A tryptophan on a strand of the target, a class I SAM-dependent methyltransferase from Streptomyces, offered its broad aromatic ring to two leucines of a 71-residue, four-helix minibinder. All structures and binding effects described here came from prediction, not laboratory measurement.

Target sequence: MPSTSARTGWHRPDSRTLVDFGCGTGRDLEILAKRFECIGVDLQPGMVDYAHQARPELDIRTGDMRSARLGSRMDVVTCMGNSLAYVHDNEAISQVFATFAAHARPGALLVLCSPVTPITRTEPTTATVDTPTGPATVTIRHTWNLRTQINTMLRHWMLPSGDEARDEIRRRVLFPRELERYAEGAGFEVLDMLDGTGTGLIGPTAYTVARYIRR

Starting binder: MSAEEIIKIILKAREFRVENLADHLKEIGEALKEQGATEKEALKMLLELMYNYGDDDVDFSELSEIWKAFS

Modelled complex:
């Protein structure tokens, strides 16, 4: 494990407030709110509505991480669940990092979960899902566009009724050095990149840890 | 609270989300049904959650839990 003792100068002794951008249903916030005063922001009103029903004590708001301005600066800024990956173009990604900076106090910690390598395997994978009326299948393929750095998951559902559905999910992959440049451009210093268990063996996703340094 | 402690708390929240994915998917399915979501809308949400939550490691066998909300 990379030595975190080399990071002793980046902690805040009284860190109390946290904002989570792309908070979805507020599941991470359920845990985080035990230690922090939290605000969650999510673009999808349906996610926010669910969160209010399931977790009425949480402060969760509808907002777009490209432009949201809550009027306060926080000790911790998070963006979890690969939510950044739904922002595809370079200017919009810069706007998201500007939003993180606008909500960060000097010395605030940014923790960002994002895909940092693509899935380039092209062989389809099929899985079966049990339903009350019989098995449904889903077939999944991945494509990678090197020029745009968009990783597309193509899905084909076959329902027990014989109905079919097709859709796609497009995720922007930012390689580690690109993440550093976006973060630095918004006034953050990247301190580390970790996997989900806290080691430096990152990929295909990474938790980027950065400190806000006023410009 | 140190940055190391903050990072541990954040990664703990992620661990909790992943370990309890089936229960979470069931809650979402029930909420979607109550809001009038179609079967196709629910499946779309389920797949997006799986793609985003599990760092591509989510077991598809968990999908059946969300489907129970539509029985």
């Amino acid at each position: 494990m990379p030595s975190t003792s080399a990071r002793t100068g980046w902690h805040r002794p009284d860190s109390r407030t946290l904002v989570d951008f792309g908070c979805g249903t507020g599941r991470d916030l359920e845990i985080l709110a035990k230690r922090f005063e939290c605000i969650g922001v999510d673009l999808q009103p349906g996610m926010v509505d669910y969160a209010h029903q399931a977790r009425p004590e949480l402060d969760i708001r509808t907002g777009d991480m490209r432009s949201a301005r809550l009027g306060s600066r926080m000790d911790v800024v998070t963006c979890m669940g690969n939510s950044l990956a739904y922002v595809h173009d370079n200017e919009a990604i810069s706007q998201v990092f500007a939003t993180f900076a606008a909500h960060a106090r000097p010395g605030a910690l940014l923790v960002l979960c994002s895909p940092v390598t693509p899935i380039t395997r092209t062989e389809p994978t099929t899985a079966t899902v049990d339903t009350p009326t019989g098995p449904a299948t889903v077939t999944i393929r991945h494509t990678w566009n090197l020029r745009t750095q968009i990783n597309t998951m193509l899905r084909h559902w076959m329902l027990p009724s014989g109905d079919e559905a097709r859709d796609e999910i497009r995720r922007r992959v930012l390689f580690p050095r690109e993440l550093e440049r976006y973060a630095e451009g918004a006034g953050f210093e990247v301190l580390d990149m970790l996997d989900g268990t806290g080691t430096g063996l990152i990929g295909p996703t990474a938790y980027t840890v950065a400190r806000y340094i006023r410009r | 609270m140190s940055a190391e402690e903050i990072i541990k708390i954040i990664l703990k929240a992620r661990e909790f989300r992943v370990e309890n994915l089936a229960d979470h998917l069931k809650e979402i399915g029930e909420a979607l049904k109550e809001q009038g979501a179609t079967e196709k809308e629910a499946l779309k949400m389920l797949l997006e959650l799986m793609y985003n939550y599990g760092d591509d490691d989510v077991d598809f066998s968990e999908l059946s839990e969300i489907w129970k909300a539509f029985s």

Each step made substitutions in the parent, the best binder so far, and only predicted improvements were carried forward.

In the first step, the model estimated that N52D with F60Y left binding about the same. Binder position 52 only grazed the target as either asparagine or aspartate. The binder's new Tyr60 lay against target Ala127, Val138 and Ile140 just as phenylalanine had, so its hydroxyl apparently added little.

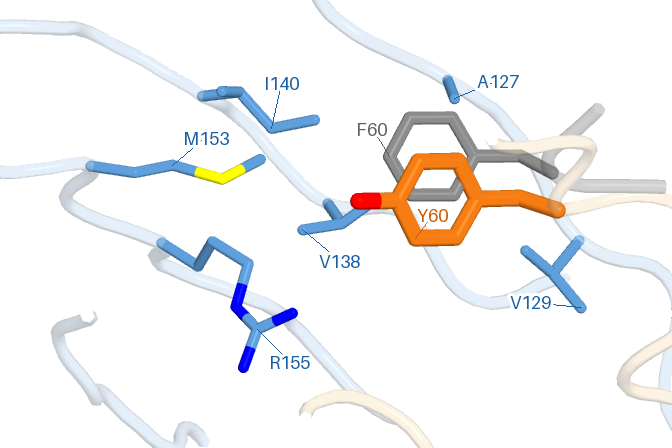
F60Y near target Ala127, Val138 and Ile140, with the old side chain gray, the new one orange and target residues blue. Only one of the repeated predictions is pictured each time, with dashes for its possible hydrogen bonds; some don't hold up in repeat predictions, and the text doesn't count them.

Once A13V and E27D were introduced, the binder was predicted to bind more tightly and became the parent. Its Val13 met the same target residues as alanine, Asp28, Ile31 and Leu32, with more nonpolar bulk. Its shorter Asp27 kept the links to target Tyr50 and Arg55 while adding contact with Thr25 and a salt bridge to Arg27. Either substitution could have supplied the gain.

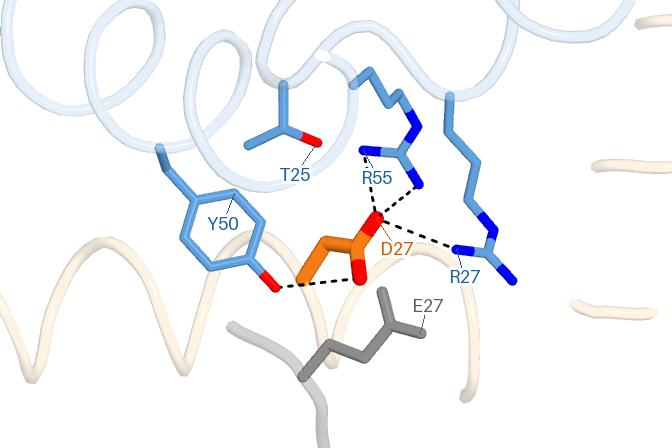
E27D among target Thr25, Arg27, Tyr50 and Arg55.

H24E with N52K appeared detrimental to predicted binding. In the new parent, binder Asn52 hydrogen-bonded to target Asn82, Tyr86 and Arg171; lysine reached instead toward Gly22, Met80 and Ser83, and the binder shifted. Its Glu24 paired with target Arg27 and Arg55 while its Asp27 lost the Arg27 bridge, suggesting that the acids competed.

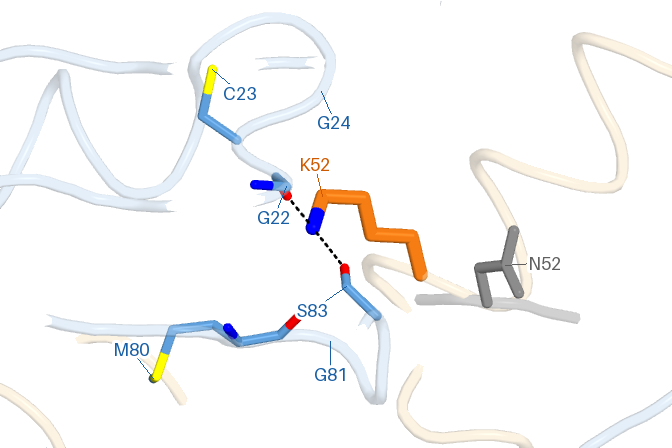
N52K near target Gly22, Met80 and Ser83, with the old binder overlaid on the new pose.

The S2D, Y51S and D57I substitutions sharply reduced predicted affinity. Binder Tyr51 had rested against target Ile119, Met153, Ile169 and Arg171, whereas serine made only a backbone hydrogen bond to Tyr86, and the pose moved. Losing the ring was a plausible cause, though untested alone. Binder Asp2 settled against target His11, and binder position 57 had no lasting contact either way.

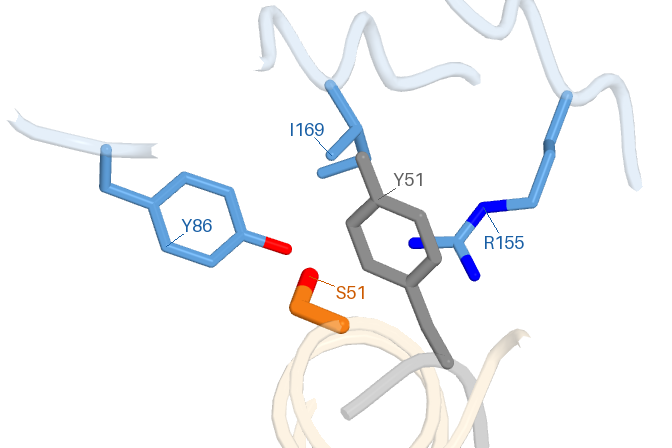
Y51S near target Tyr86, Arg155 and Ile169, with the old binder overlaid on the new pose.

The model estimated that K44E greatly diminished binding. Binder Lys44 had lain against target Asp167, and glutamate put a negative charge beside that carboxylate, making repulsion the likely explanation.

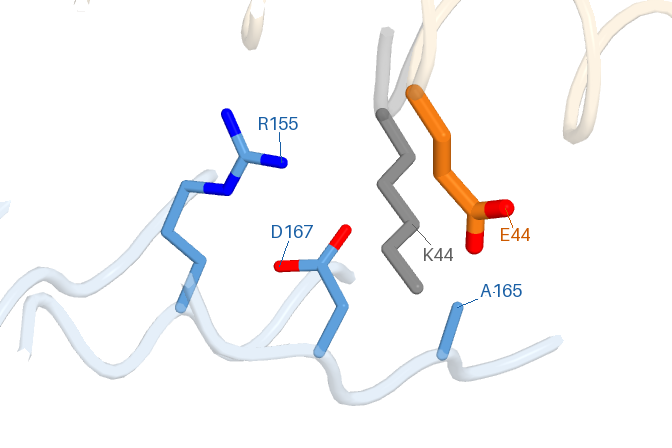
K44E beside target Arg155, Ala165 and Asp167.

With L11F, E30R and D56F introduced, the binder became much weaker in the model. Its Phe56 traded a salt bridge with target Arg171 and a hydrogen bond to Thr205 for nonpolar contacts. Its Arg30 lost hold of target Tyr50, while its Phe11 stayed on target Tyr207. The new packing apparently could not repay the lost polar bonds.

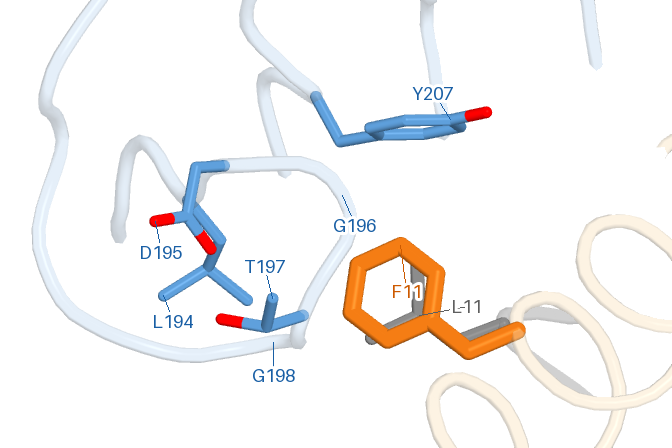
L11F near target Leu194, Gly196, Gly198 and Tyr207.

N52S appeared highly detrimental to computed binding. Serine was probably too short to reproduce the binder asparagine's hydrogen bonds with target Asn82, Tyr86 and Arg171. Aspartate had been tolerated here earlier, but in a parent that lacked this network.

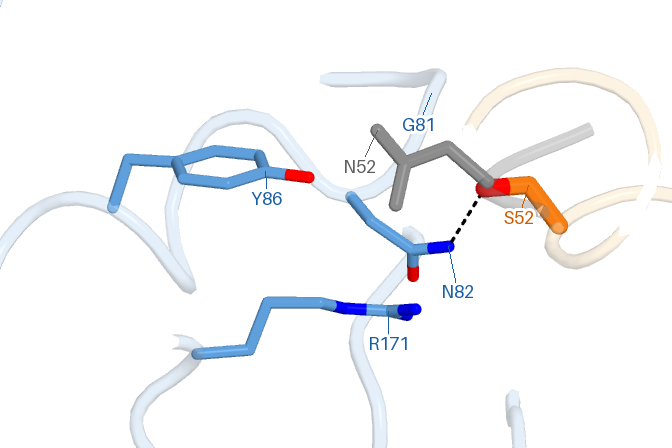
N52S among target Gly81, Asn82, Tyr86 and Arg171.

The H24R substitution severely reduced predicted affinity. Binder His24 had leaned on target Arg27, so an arginine there may have brought like charges together. The model could not place this variant reliably, leaving no new contacts to check.

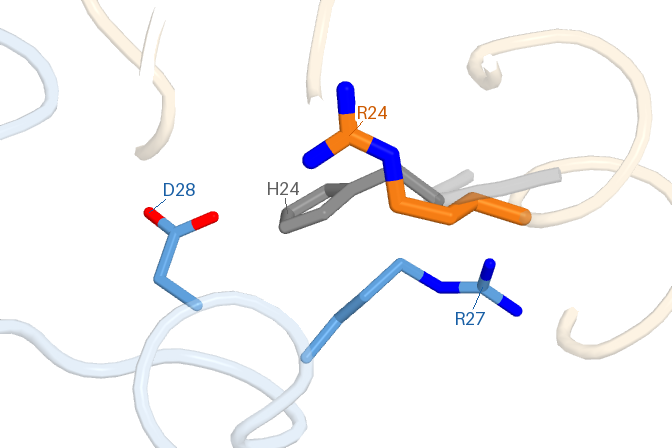
H24R with target Arg27 and Asp28.

The model estimated that A3I with Q35L greatly diminished binding, and it found no dependable arrangement. Binder Ala3 had nestled against target Trp10 and Leu109, and binder Gln35 against target Gly46. Isoleucine may have crowded a small space, but the two effects could not be separated.

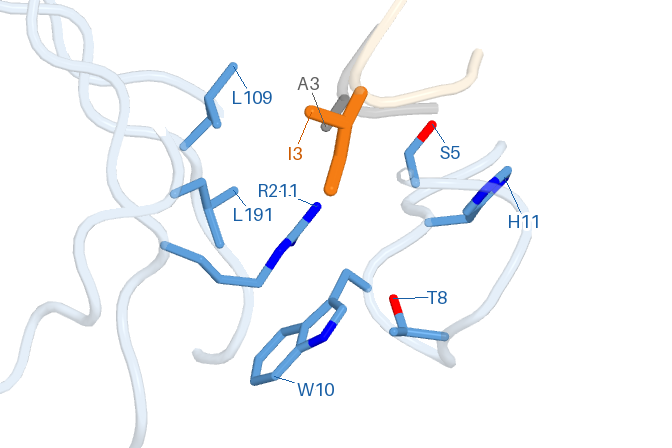
A3I with target Trp10, His11 and Leu109.

Once L11F, D27G and L32D were introduced, predicted binding became far weaker and the binder's placement uncertain. Glycine removed the carboxylate that bridged target Arg27 and Arg55 and may have loosened the helix. Aspartate put a charge where binder Leu32 had touched target Met47. The share of L11F, again tried in company, remained unknown.

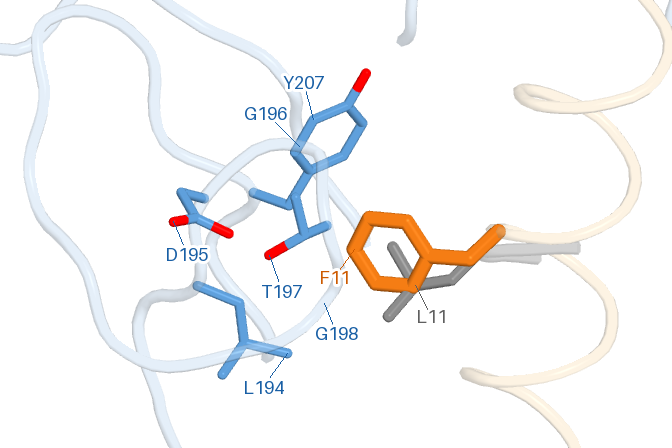
L11F with target Leu194, Gly196 and Tyr207.

K40I appeared beneficial to modelled binding and was carried forward. Binder Lys40 had contacted only target Ala165, whereas isoleucine also reached Trp157 and Leu159. Because this substitution came alone, the gain belonged to it, probably reflecting a better match between a branched hydrocarbon and this nonpolar patch.

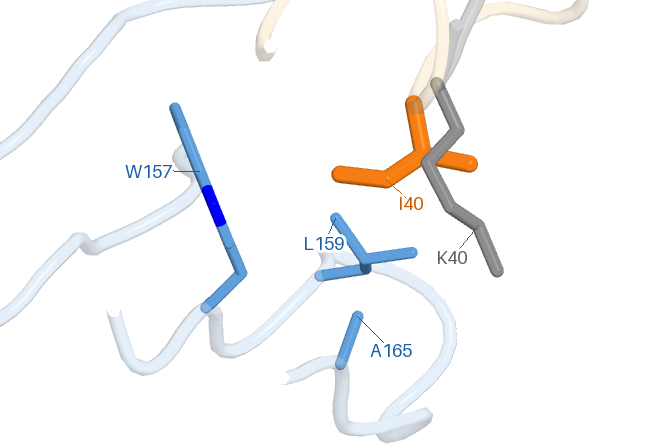
K40I beside target Trp157, Leu159 and Ala165.

The H24R, I40D and W67Q substitutions cut expected affinity steeply, leaving no trustworthy pose. Aspartate brought charge to the patch just covered, and glutamine removed a binder ring that had touched target Thr131. Since H24R had been damaging alone, neither could be blamed individually.

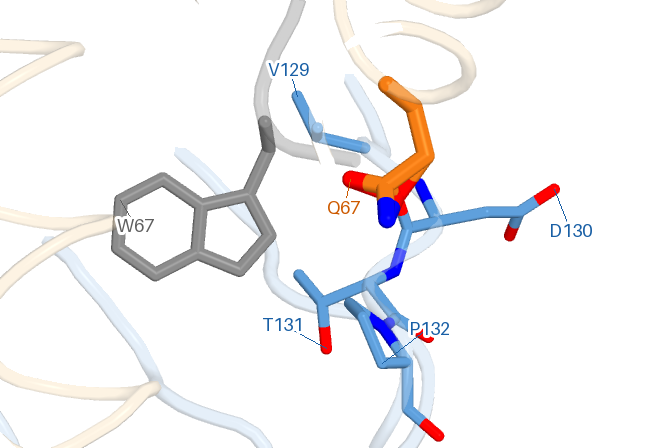
W67Q with target Val129, Thr131 and Pro132.

The model estimated that F16L hardly changed binding, so the parent stayed. Leucine only brushed target Ile31, where binder Phe16 had made fuller contact, suggesting that this interaction contributed little.

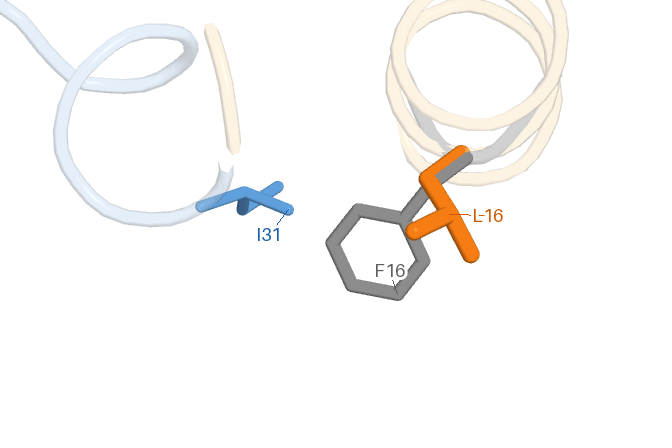
F16L beside target Ile31.

With E15Y and F60Y in place, the binder was predicted to be far weaker. Its position 15 had no persistent target partner before or after, and its position 60 stayed on target Ala127 and Ile140. Elsewhere, hydrogen bonds to target Tyr207 and Tyr50 disappeared. The local contacts did not explain the drop, and F60Y had been tolerated in the first step.

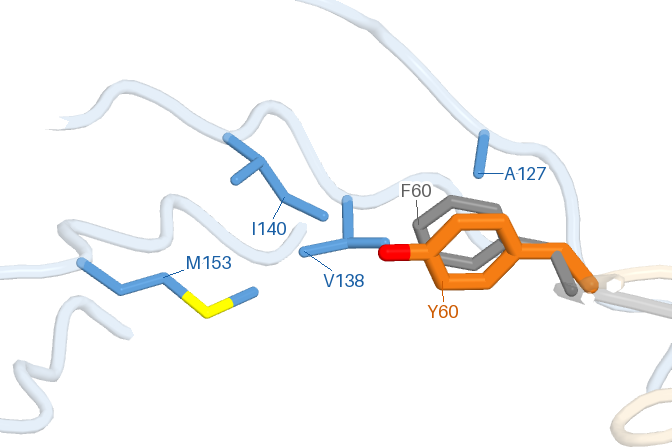
F60Y near target Ala127, Val138, Ile140 and Met153.

Together, A31M, K44Q and F60L appeared beneficial to predicted binding, and all entered the parent. Binder Met31 added target Gly46 to alanine's contacts with Met47 and Tyr50. Binder Gln44 kept the backbone hydrogen bond to target Arg155 and the packing against Trp157 and Asp167, while binder Leu60 still met target Ala127 and Ile140. Binder Asp23 also gained a salt bridge to target Arg27. Methionine's reach may have helped, but no substitution was isolated.

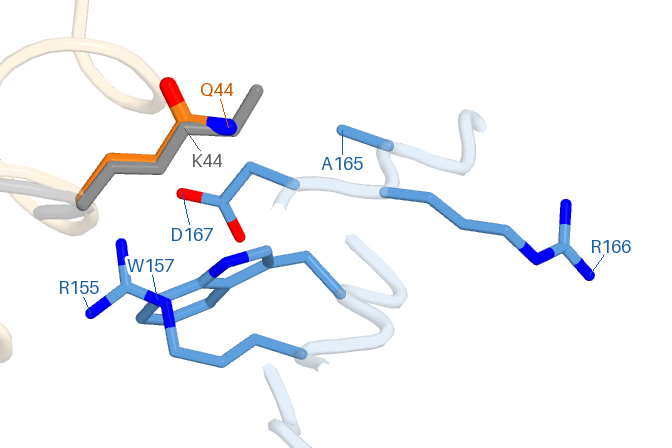
K44Q beside target Arg155, Trp157 and Asp167.

The E34A substitution was roughly neutral for predicted affinity and was not kept. Binder Glu34 had only skimmed target Tyr50 and Gln53, so trimming it presumably sacrificed little.

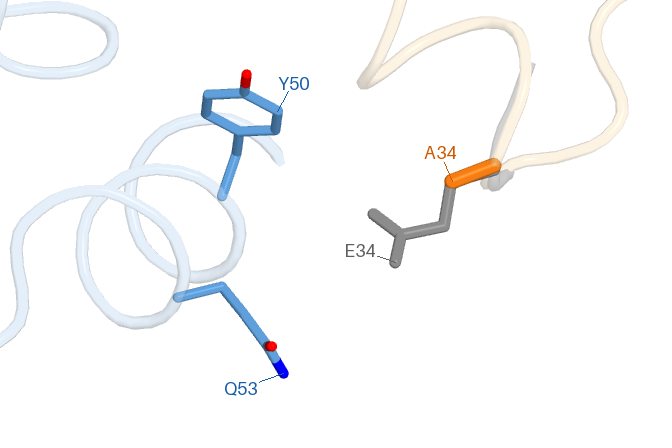
E34A with target Tyr50 and Gln53.

The model estimated that E30D with L43Y left binding essentially unchanged, and the parent stood. The binder's shorter Asp30 lost glutamate's hydrogen bond to target Tyr50, while its Tyr43 stayed on target Trp157 and exchanged Val129 for Leu159. Small gains and losses may have cancelled.

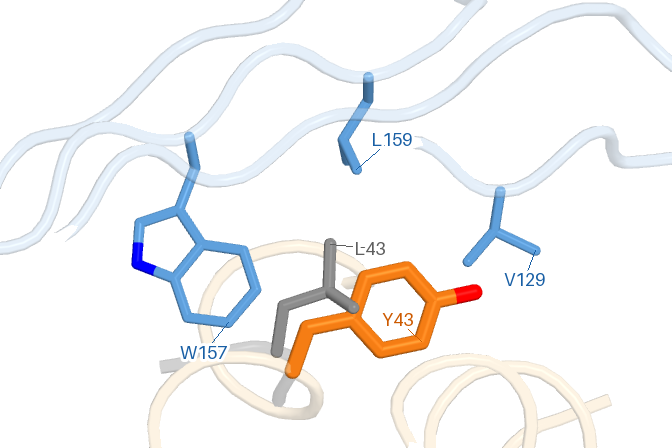
L43Y among target Val129, Trp157 and Leu159.

The best design overall carried A13V, E27D, A31M, K40I, K44Q and F60L. It was predicted to bind far better than the starting binder, with a confidently modelled interface.

Final binder: MSAEEIIKIILKVREFRVENLADHLKDIGEMLKEQGATEIEALQMLLELMYNYGDDDVDLSELSEIWKAFS

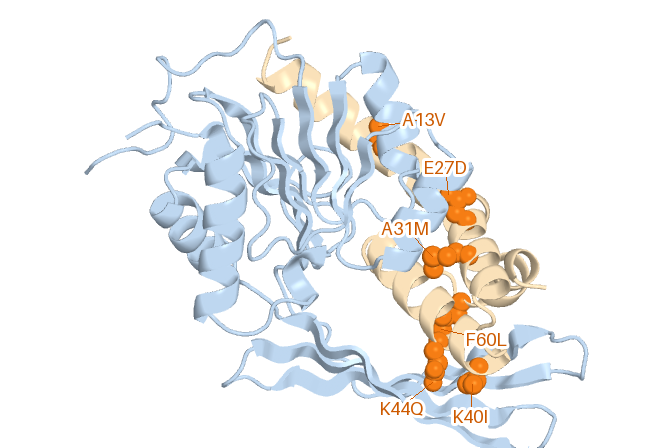
The whole final complex, with the target pale blue, the binder pale orange and side chains that differ from the start as orange spheres.

The predictions favored nonpolar cover for the target's Trp157 patch, most clearly through binder Ile40, alongside binder Leu43 and Leu47. Elsewhere on the binder, Ile6, Ile10, Leu11 and Val13 formed a hydrophobic face, Met31 lay over target Met47, and Tyr51 and Leu60 met target Ile140, although their separate contributions were not established. Polar sites seemed to need the appropriate length and charge: binder Asp27 between target Arg27 and Arg55, binder Asn52 among target Asn82, Tyr86 and Arg171, binder Asp56 facing target Arg171, and glutamine or lysine at binder position 44.

The predictions most directly disfavored glutamate at binder position 44, arginine at 24 and serine at 52. Less certainly, because the substitutions came in groups, they also disfavored enlarging the binder's Ala3, charging its Leu32, or stripping away its Tyr51 ring or its Asp27 and Asp56 carboxylates.